Q: The target is the bacterial large ribosomal subunit protein uL5, and the binder is a three-letter-coded minibinder of 93 residues.
Target sequence: MTFKPLQQLYTEKAIPELKKALKRENVMSLPRIEKVVVNVGMGRVRKEKALIQQIEHDITNITGQKPAPTKSRQSIAGFGLRQGEVVGMRVTLRGKRMYDFLDRLIHIALPRTRDFRGIKPETLDQQGNLSIGIAEQIAFPEVTQEKSDKIFGFQVVITTSAKTKEEGMALFRALQFPIQTKTT
Starting binder: GKSADELLEEISELFEEQKLKMKRKKGESKLDYLMRILLEIAEENPEIMNEDALKAYGMVLLEQADMMEIDEDEVVKNAPELAKKLKEVMKKR

Folding the sequences together gives this model.
């Protein structure tokens, strides 16, 4: 890889830039990425064993952690949902695994996405968190077509310590995330 | 008619779009915000409301509550009011 690791980029470039942009001197008050959640939505019709196994295999290779099914612990009155209904499969990444995953996302998977034009600024929510959809898991280098005959998409949610959209935007721009500008 | 899978996918997409438009109000809990988003989607799209769609809303509620770190006990306690409101939308279509 020919890019600076994101964790190093934060320490060396993002912190000074954030101090200026947010007019803060205390490093502990600056926004940071706290965790990344990788989620595959799995409704009742996605309970096929082969697809579940493919999701487990590919997400484990991509993230370095085995994903766990998200199941309701209780029935929800009025919706027809029973206890134990699987609503998704997800993994939560922190620390080094989080940064390694984000490095591959930004520099490999997103550029491989057909018609990628940058991350739309509108996907940053009002709390400074970013949600990115990956249409096909094969965008990641850890996935090969020999071992992945079923294509699935997944969601990446990047949770930050930011309190506002402005703070989150400053963080992601200082980390050189490929966020669209409003120009052509 | 649309299949249950198609409804779940459609409602999930609508949720992501609506979330970008709707700000969490001052003092509003994460759960109240989530439920308000889902209700707004249902009110703007009454033509897709049926029993399969209602189940899909419930699945999106659970998935998104988990992502937002809302305690499932809180969801179970409060979700029946959302279900009642969604059923009212279904009756109006």
């Amino acid at each position: 890889m020919t890019f600076k690791p994101l964790q190093q980029l934060y320490t060396e470039k993002a912190i000074p830039e954030l101090k200026k942009a947010l007019k803060r001197e205390n490093v502990m008050s600056l926004p940071r990425i706290e965790k990344v959640v990788v989620n595959v939505g799995m409704g009742r019709v996605r309970k096929e064993k082969a697809l579940i196994q493919q999701i487990e295999h590919d997400i484990t290779n991509i993230t370095g952690q085995k994903p766990a099914p998200t199941k309701s612990r209780q029935s929800i009155a009025g919706f027809g949902l029973r206890q134990g209904e699987v609503v998704g499969m997800r993994v939560t990444l922190r620390g080094k695994r989080m940064y390694d995953f984000l490095d591959r996302l930004i520099h490999i998977a997103l550029p491989r996405t057909r018609d990628f034009r940058g991350i739309k600024p509108e996907t940053l929510d009002q709390q400074g968190n970013l949600s990115i959809g990956i249409a096909e898991q094969i965008a990641f280098p850890e996935v090969t077509q020999e071992k992945s005959d079923k294509i699935f998409g997944f969601q990446v949610v990047i949770t930050t310590s930011a309190k506002t959209k402005e703070e989150g935007m400053a963080l992601f721009r200082a980390l050189q995330f490929p966020i669209q500008t409003k120009t052509t | 008619g649309k299949s249950a899978d198609e409804l779940l996918e459609e409602i999930s997409e609508l949720f992501e779009e609506q979330k970008l438009k709707m700000k969490r109000k001052k003092g509003e809990s994460k759960l109240d915000y989530l439920m308000r988003i889902l209700l707004e989607i249902a009110e703007e799209n009454p033509e897709i409301m049926n029993e399969d769609a209602l189940k899909a809303y419930g699945m999106v509620l659970l998935e998104q509550a988990d992502m937002m770190e809302i305690d499932e006990d809180e969801v179970v306690k409060n979700a029946p009011e959302l279900a009642k409101k969604l059923k009212e939308v279904m009756k109006k279509r």
Everything here is computed: a structure prediction model supplies the poses and a score for the interface, and that score, not a lab test, settles each outcome. Round one puts K55A, E69F and D71R on the starting design, which is the current lead. How does it fare?

A: It falls far behind in the prediction, so the starting design stays the current lead. There, Lys55 in the binder's third helix lies against the target's Leu81, while Glu69 and Asp71, in the loop before helix 4, form salt bridges with the target's Lys35 and Arg73. The model can't place the variant confidently, so its new contacts can't be read. D71R sets a positive charge where Asp71 met a positive target residue, which probably hurts, though the three swaps can't be separated.

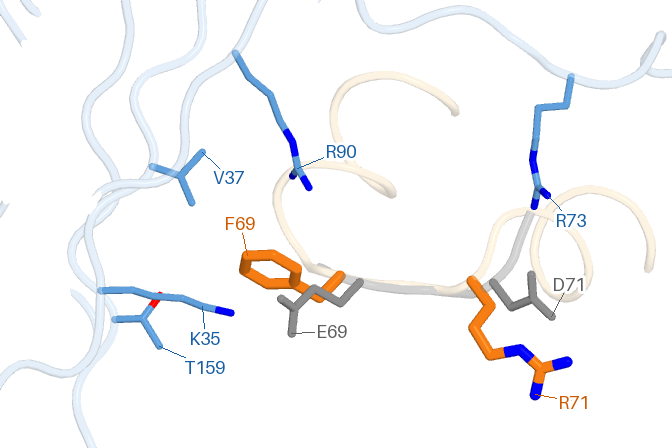
Close-up of E69F and D71R, with the old side chains gray, the new ones orange and the target's Lys35, Val37, Arg73, Arg90 and Thr159 blue. Throughout, dashed lines are the polar contacts of just the one model drawn; the description keeps to bonds found in a majority of the models.

Q: Round two makes K23L, D73K and K87E on the same lead. What changes?

A: Almost nothing in the ranking: the variant is level with the current lead, which stays. Leu23, in the loop after helix 1, still rests on the target's Gln126, as Lys23 did. In helix 4, Asp73 had a salt bridge with the target's Arg73 and a hydrogen bond to Gln74; Lys73 keeps neither. Glu87 has only a faint touch on Gly78, where Lys87 packed. Binder Ala79 gains contact with the target's Phe79, but the contacts don't really explain why the losses cost so little.

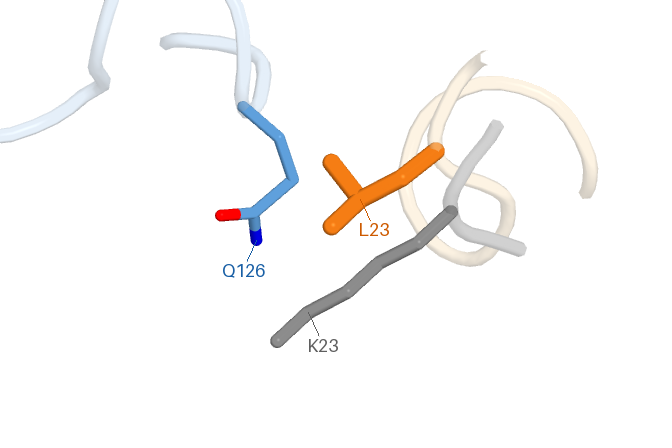
Close-up of K23L beside the target's Gln126.

Q: Round three combines L20H, E63S and D73M. Where does that land?

A: Behind in the prediction, so the lead is unchanged. His20, in helix 1, still packs on the target's Thr123, as Leu20 did. In helix 3, Glu63 had a hydrogen bond to the target's Asn39; Ser63 only grazes Asn39 and Val87. Met73 packs on Gln74 but gives up Asp73's salt bridge with Arg73. A likely reason is that the shorter Ser and the uncharged Met can't replace those polar contacts, with no way to say which swap matters more.

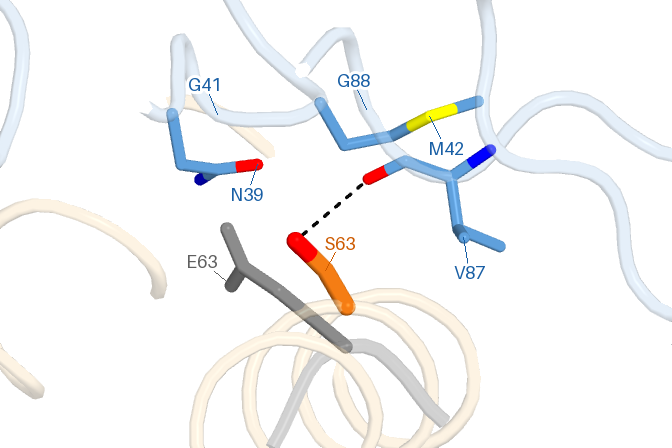
Close-up of E63S, with the target's Asn39, Gly41, Met42, Val87 and Gly88.

Q: Round four tries D52T, E69W and E72A. What is the result?

A: A large predicted loss; the starting design remains the current lead. Asp52 has no steady target contact to lose. Glu69 has its salt bridge with Lys35, and Glu72, at the start of helix 4, does far more: it packs on the target's Ser72 and Arg73, forms a salt bridge with Arg73, and its side chain hydrogen-bonds to the backbone of Arg73 and Gln74. No trustworthy pose comes back for the variant. Ala72 has no charge or polar group to do that work, a plausible part of the loss, but E69W came along too.

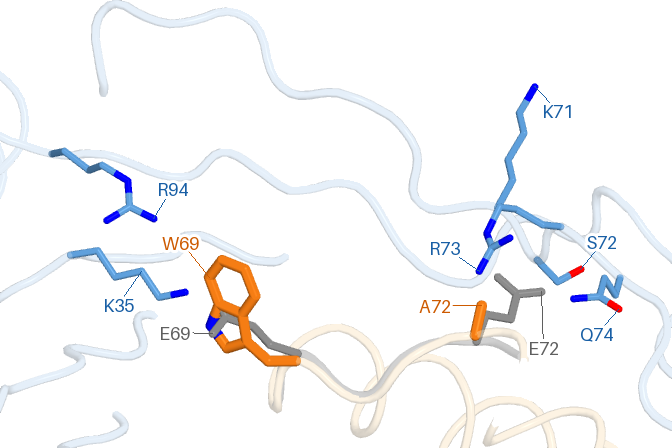
Close-up of E69W and E72A, the variant laid onto the earlier design's pose, with the target's Lys35, Lys71, Ser72, Arg73, Gln74 and Arg94.

Q: Round five makes M59Q, E63D and A83V. Does the ranking move?

A: It drops, a plain predicted loss, and the lead stays put. Gln59, in helix 3, packs on the target's Leu81 just as Met59 did, and Val83, in helix 4, keeps Ala83's contacts with Gly78 and Phe79. Asp63 trades Glu63's hydrogen bond to Asn39 for a salt bridge with Arg90. Meanwhile Asp66 loses its own backbone hydrogen bond to Arg90, and Leu54 its packing on Phe79. Perhaps the shorter Asp63 draws on an arginine that Asp66 was already using.

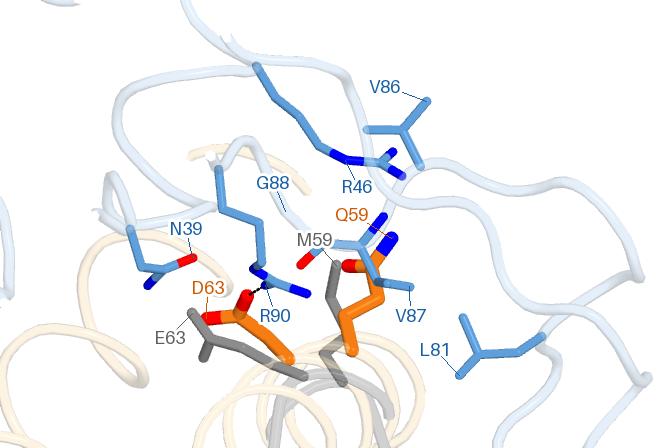
Close-up of M59Q and E63D, with the target's Asn39, Arg46, Leu81, Val86, Val87, Gly88 and Arg90.

Q: Round six pairs L20H with L62M and A83M. What do the predictions say?

A: They put it behind, and the starting design is still the current lead. Leu62, in helix 3, sits among the target's Ile76, Leu81 and Val87; Leu20 packs on Thr123, and Ala83 on Gly78 and Phe79. The variant's placement is too uncertain to show what replaces these contacts. Met83 is much larger than Ala83, so crowding is possible, but nothing isolates it from the other two swaps.

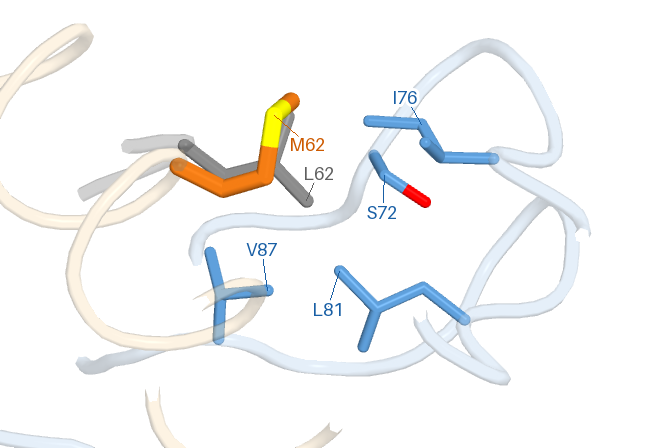
Close-up of L62M, with the target's Ser72, Ile76, Leu81 and Val87.

Q: Round seven applies K19R, D73E and L82A. How does it compare?

A: It ties with the current lead, which is kept. Arg19, in helix 1, barely meets the target's Ser131, where Lys19 had no steady contact. Glu73 only brushes Arg73 and Gln74, so Asp73's salt bridge and hydrogen bond are lost despite the matching charge. In helix 4, Ala82 still packs on Phe79, as Leu82 did. Binder Ala79 also picks up Phe79, which may offset some of the loss.

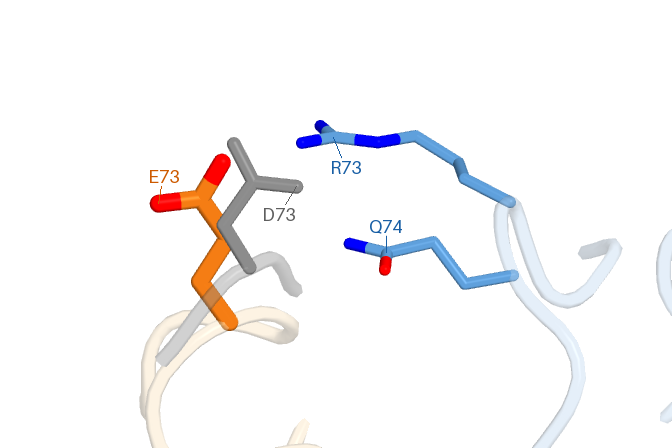
Close-up of D73E beside the target's Arg73 and Gln74.

Q: Round eight brings L54Q, E63L and D73F. What follows?

A: A large predicted loss, leaving the lead as it was. Leu54, in helix 3, packs on the target's Phe79; Glu63 hydrogen-bonds to Asn39; Asp73 pairs with Arg73 and Gln74. The model finds no dependable pose for the variant. The swaps put a polar side chain on a greasy contact and greasy ones on polar contacts, a mismatch that may well explain the fall, though not which swap drives it.

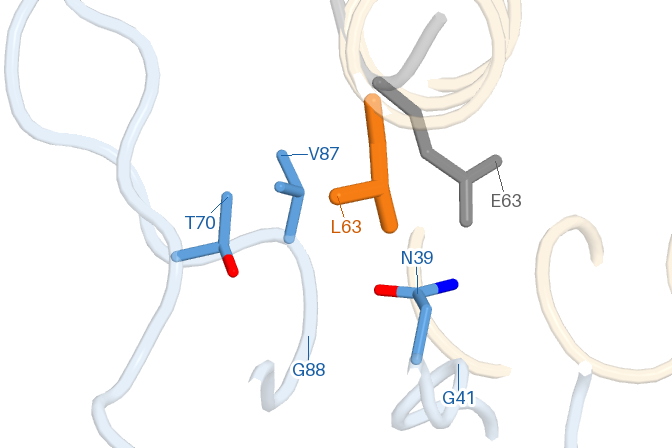
Close-up of E63L, with the target's Asn39, Gly41, Thr70, Val87 and Gly88.

Q: Round nine changes L61M, L62H and E72Y. Ahead or behind?

A: Behind, and the starting design is still the one to beat. Leu61 packs on the target's Phe79, Leu62 on Ile76, Leu81 and Val87, and Glu72 holds Arg73 and Gln74 through its charge and hydrogen bonds. The variant's pose is unreliable. His62 is more polar than the leucine it replaces among greasy target residues, and Tyr72 has no negative charge for Arg73; either could contribute.

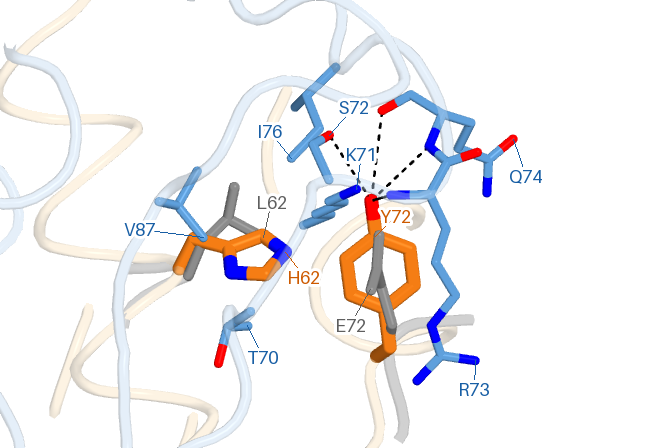
Close-up of E72Y and L62H, with the target's Thr70, Lys71, Ser72, Arg73, Gln74, Ile76 and Val87.

Q: Round ten makes L8I, K19R and D66N. What happens?

A: This one comes out ahead in the prediction and becomes the current lead. Ile8, in helix 1, slips from Leu8's packing on the target's Gly43 to a light touch on Arg46, and Arg19 makes no steady contact. The larger change is in helix 3. Asp66 had a salt bridge with Arg90 and a backbone hydrogen bond to it. The Asn66 side chain hydrogen-bonds to both Asn39 and Arg90, its backbone bonds to Asn39, and it packs on Thr70 and Val87. Glu69 now takes up the salt bridge with Arg90. A neutral, polar Asn plausibly suits this mixed spot, but the gain belongs to the set.

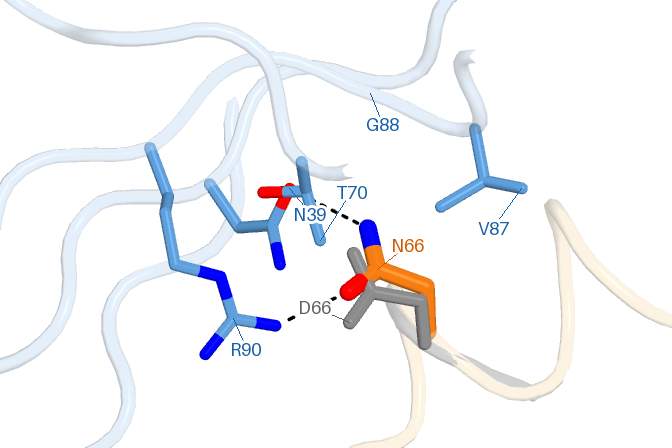
Close-up of D66N, the old binder laid onto the new pose, with the target's Asn39, Thr70, Val87, Gly88 and Arg90.

Q: On that new lead, round eleven tries E72W, D73T and K87S. What is the outcome?

A: A predicted loss; the round-ten design stays the current lead. Trp72 still packs on the target's Ser72 and Arg73 but drops Glu72's salt bridge and hydrogen bonds. Thr73 and Ser87 have no steady contact, where Asp73 held Arg73 and Gln74 and Lys87 just touched Gly78. The binder also shifts on the target, so other contact changes are hard to assign. Losing the negative charges facing Arg73 is a likely factor.

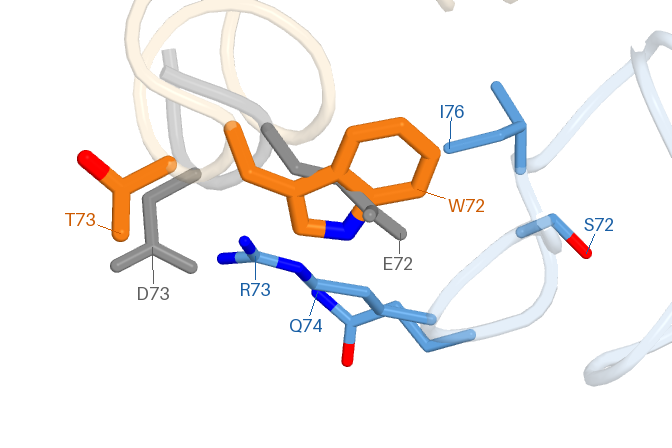
Close-up of E72W and D73T, the old binder laid onto the new pose, with the target's Ser72, Arg73, Gln74 and Ile76.

Q: Round twelve puts in N66Y and E72K. How does that go?

A: It ends far behind, so the lead doesn't change. Asn66 has its hydrogen bonds to the target's Asn39 and Arg90, and Glu72 its salt bridge with Arg73. The model can't settle on a pose for the variant. Lys72 would bring a positive charge towards Arg73, which probably counts against it, while the much bulkier Tyr66 may also be at fault.

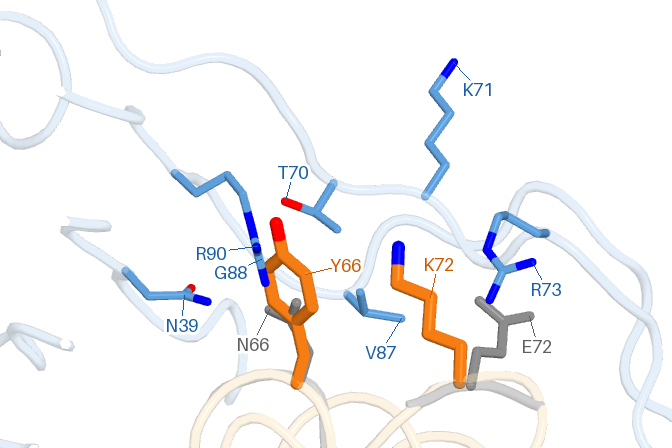
Close-up of N66Y and E72K, the variant laid onto the earlier design's pose, with the target's Asn39, Thr70, Lys71, Arg73, Val87, Gly88 and Arg90.

Q: Round thirteen swaps E72P and A79R, both in helix 4. And the result?

A: Another large predicted loss, with the round-ten design kept. Glu72 makes the same charged and hydrogen-bonded contacts with the target's Arg73 and Gln74, and Ala79 lightly touches Ile76 and Phe79. No clear pose emerges for the variant. Pro72 can't supply the lost charge, which may be part of the reason; the long, charged Arg79 could be another.

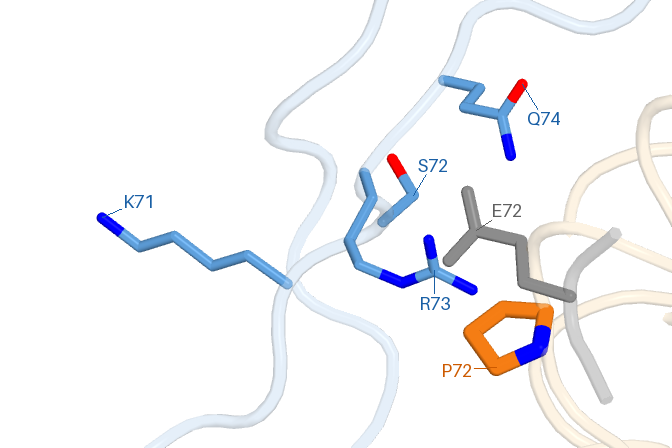
Close-up of E72P, the variant laid onto the earlier design's pose, with the target's Lys71, Ser72, Arg73 and Gln74.

Q: Round fourteen makes E69M and A83V on the same lead. What does it do?

A: It earns a predicted gain and becomes the current lead. Glu69 had a salt bridge with the target's Arg90 and packed on Val157. Met69 gives up the salt bridge and packs on Val37 and Val157. Val83 keeps Ala83's contacts with Gly78 and Phe79, while binder Val76 and Ala79 now reach Ile76. A greasy Met beside two valines is a sensible fit, though A83V shares the result.

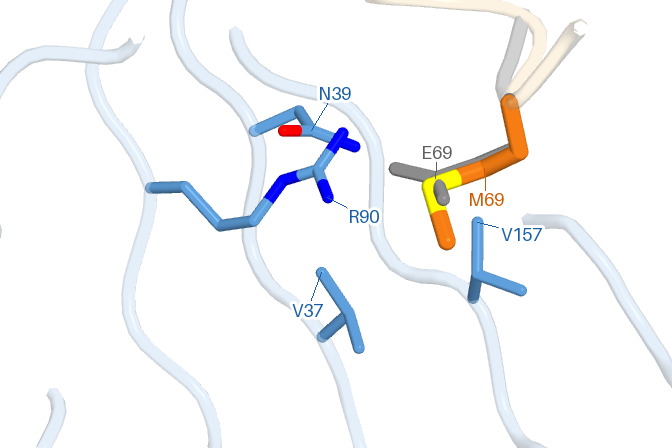
Close-up of E69M, with the target's Val37, Asn39, Arg90 and Val157.

Q: Round fifteen, on the round-fourteen design, tries M59N and E63G. Where does it rank?

A: Far behind, so the round-fourteen design stays in front. Met59 packs on the target's Leu81 and Glu85; Asn59 moves to Met42 and hydrogen-bonds to Arg46. Glu63 has a salt bridge with Arg46 and packs on Val87, whereas Gly63 barely meets Met42 and Val87. With no side chain, Gly63 can't hold Arg46, a probable cause, but M59N isn't cleared.

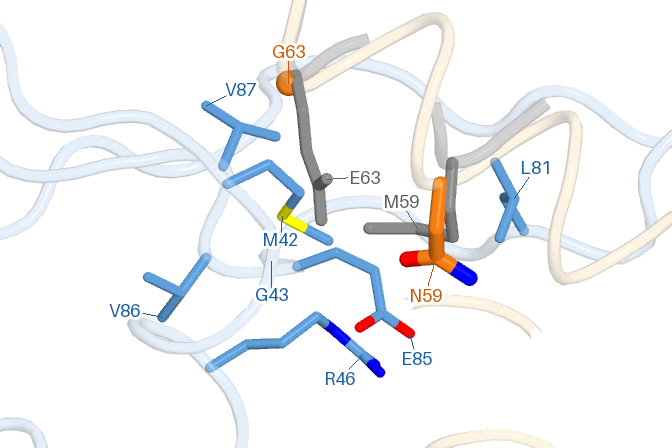
Close-up of M59N and E63G, with the target's Met42, Gly43, Arg46, Leu81, Glu85, Val86 and Val87.

Q: Round sixteen combines K30Y, M59Q, L82A and K92R. What is the verdict?

A: It comes out ahead in the prediction and takes over as the current lead. Tyr30 and Arg92 have no steady target contact, like the lysines they replace. The Gln59 side chain exchanges Met59's packing on Leu81 and Glu85 for a hydrogen bond to the backbone of the target's Val86. Ala82 still packs on Phe79. Ile8 now packs on Arg46 and Ser12 on Gly43, though Lys23 sits near the target's Lys120, a like charge. Gln59's new bond may help, but no single swap can claim the gain.

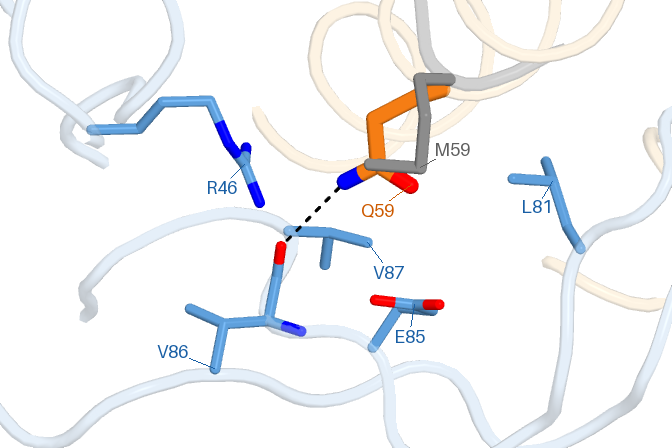
Close-up of M59Q, with the target's Arg46, Leu81, Glu85, Val86 and Val87.

Q: Round seventeen makes E9R, E16Q and E63W on that lead. How does it fare?

A: It suffers a large predicted loss, and the round-sixteen design is retained. In helix 1, Glu9 packs on the target's Arg44 and Glu16 forms a salt bridge with it; Arg9 and Gln16 have no steady contact. Trp63 still packs on Gly43, Arg46 and Val87, and its side chain hydrogen-bonds to the backbone of Val86, but Glu63's salt bridge with Arg46 is gone. Removing negative charge near two target arginines is the likeliest shared reason.

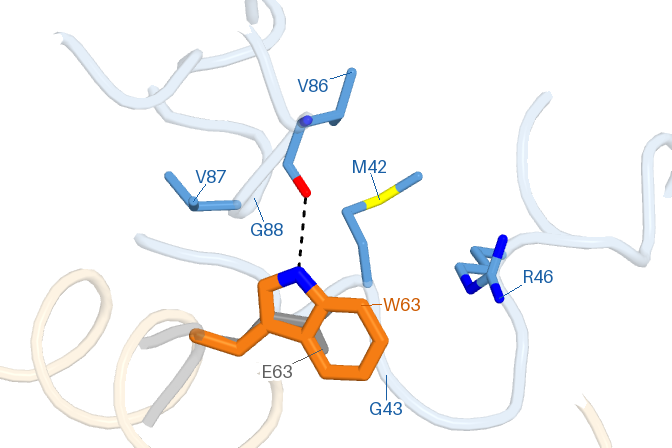
Close-up of E63W, with the target's Met42, Gly43, Arg46, Val86, Val87 and Gly88.

Q: Which design is best overall?

A: The round-sixteen design, which ranks far ahead of the starting one in the prediction.
Best design: GKSADELIEEISELFEEQRLKMKRKKGESYLDYLMRILLEIAEENPEIMNEDALKAYGQVLLEQANMMMIDEDEVVKNAPEAVKKLKEVMKRR

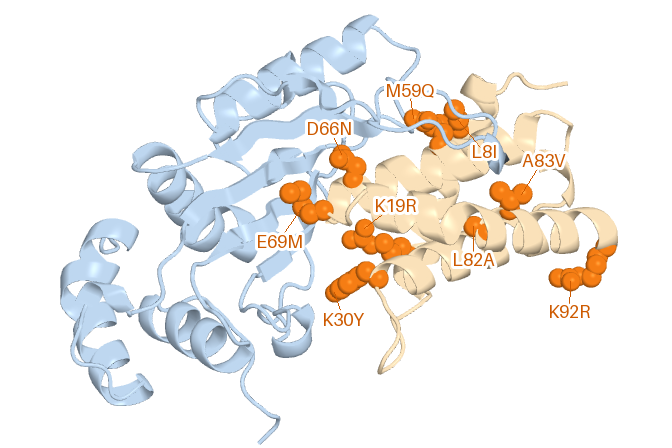
The whole final complex, with the target pale blue, the binder pale orange and the side chains that differ from the start shown as orange spheres.

Q: What, then, does this target want from a binder?

A: The predictions favor negative charge facing the target's arginines. Glu72 looks central, holding Arg73 and Gln74: Ala, Tyr, Trp, Lys and Pro all come out behind there, though always alongside other swaps. Glu63 is similar, near Arg46 and Val87, with Ser, Asp, Leu, Gly and Trp all behind in combinations. Glu9 and Glu16 face Arg44, and Asp71 faces Arg73; the rounds that alter them lose heavily. Position 73 is more forgiving, since Lys and Glu each appear in a tied round, while Met, Phe and Thr appear in losing ones.

Between these charges, the predictions favor small or greasy side chains. Leu54, Leu61 and Leu86 pack on Phe79, and Leu62 on Val87; the rounds that change the first two or Leu62 fall behind. Ala is accepted at 82, in one tie and one gain. Val83 is less certain, with one loss and one gain, and Met83 appears only in a loss.

Position 66 seems to want a compact polar residue: Asn arrives with a gain, Tyr with a large loss. At 69, Met fits beside Val37 and Val157, while Phe and Trp sit in heavily losing sets on an earlier lead. Gln59 is promising but unsettled, behind once and ahead once.

What to avoid, on these predictions, is positive charge facing Arg44 or Arg73, and the loss of the acidic side chains at 63 and 72. Because every round combines swaps, these are leanings, not proven rules.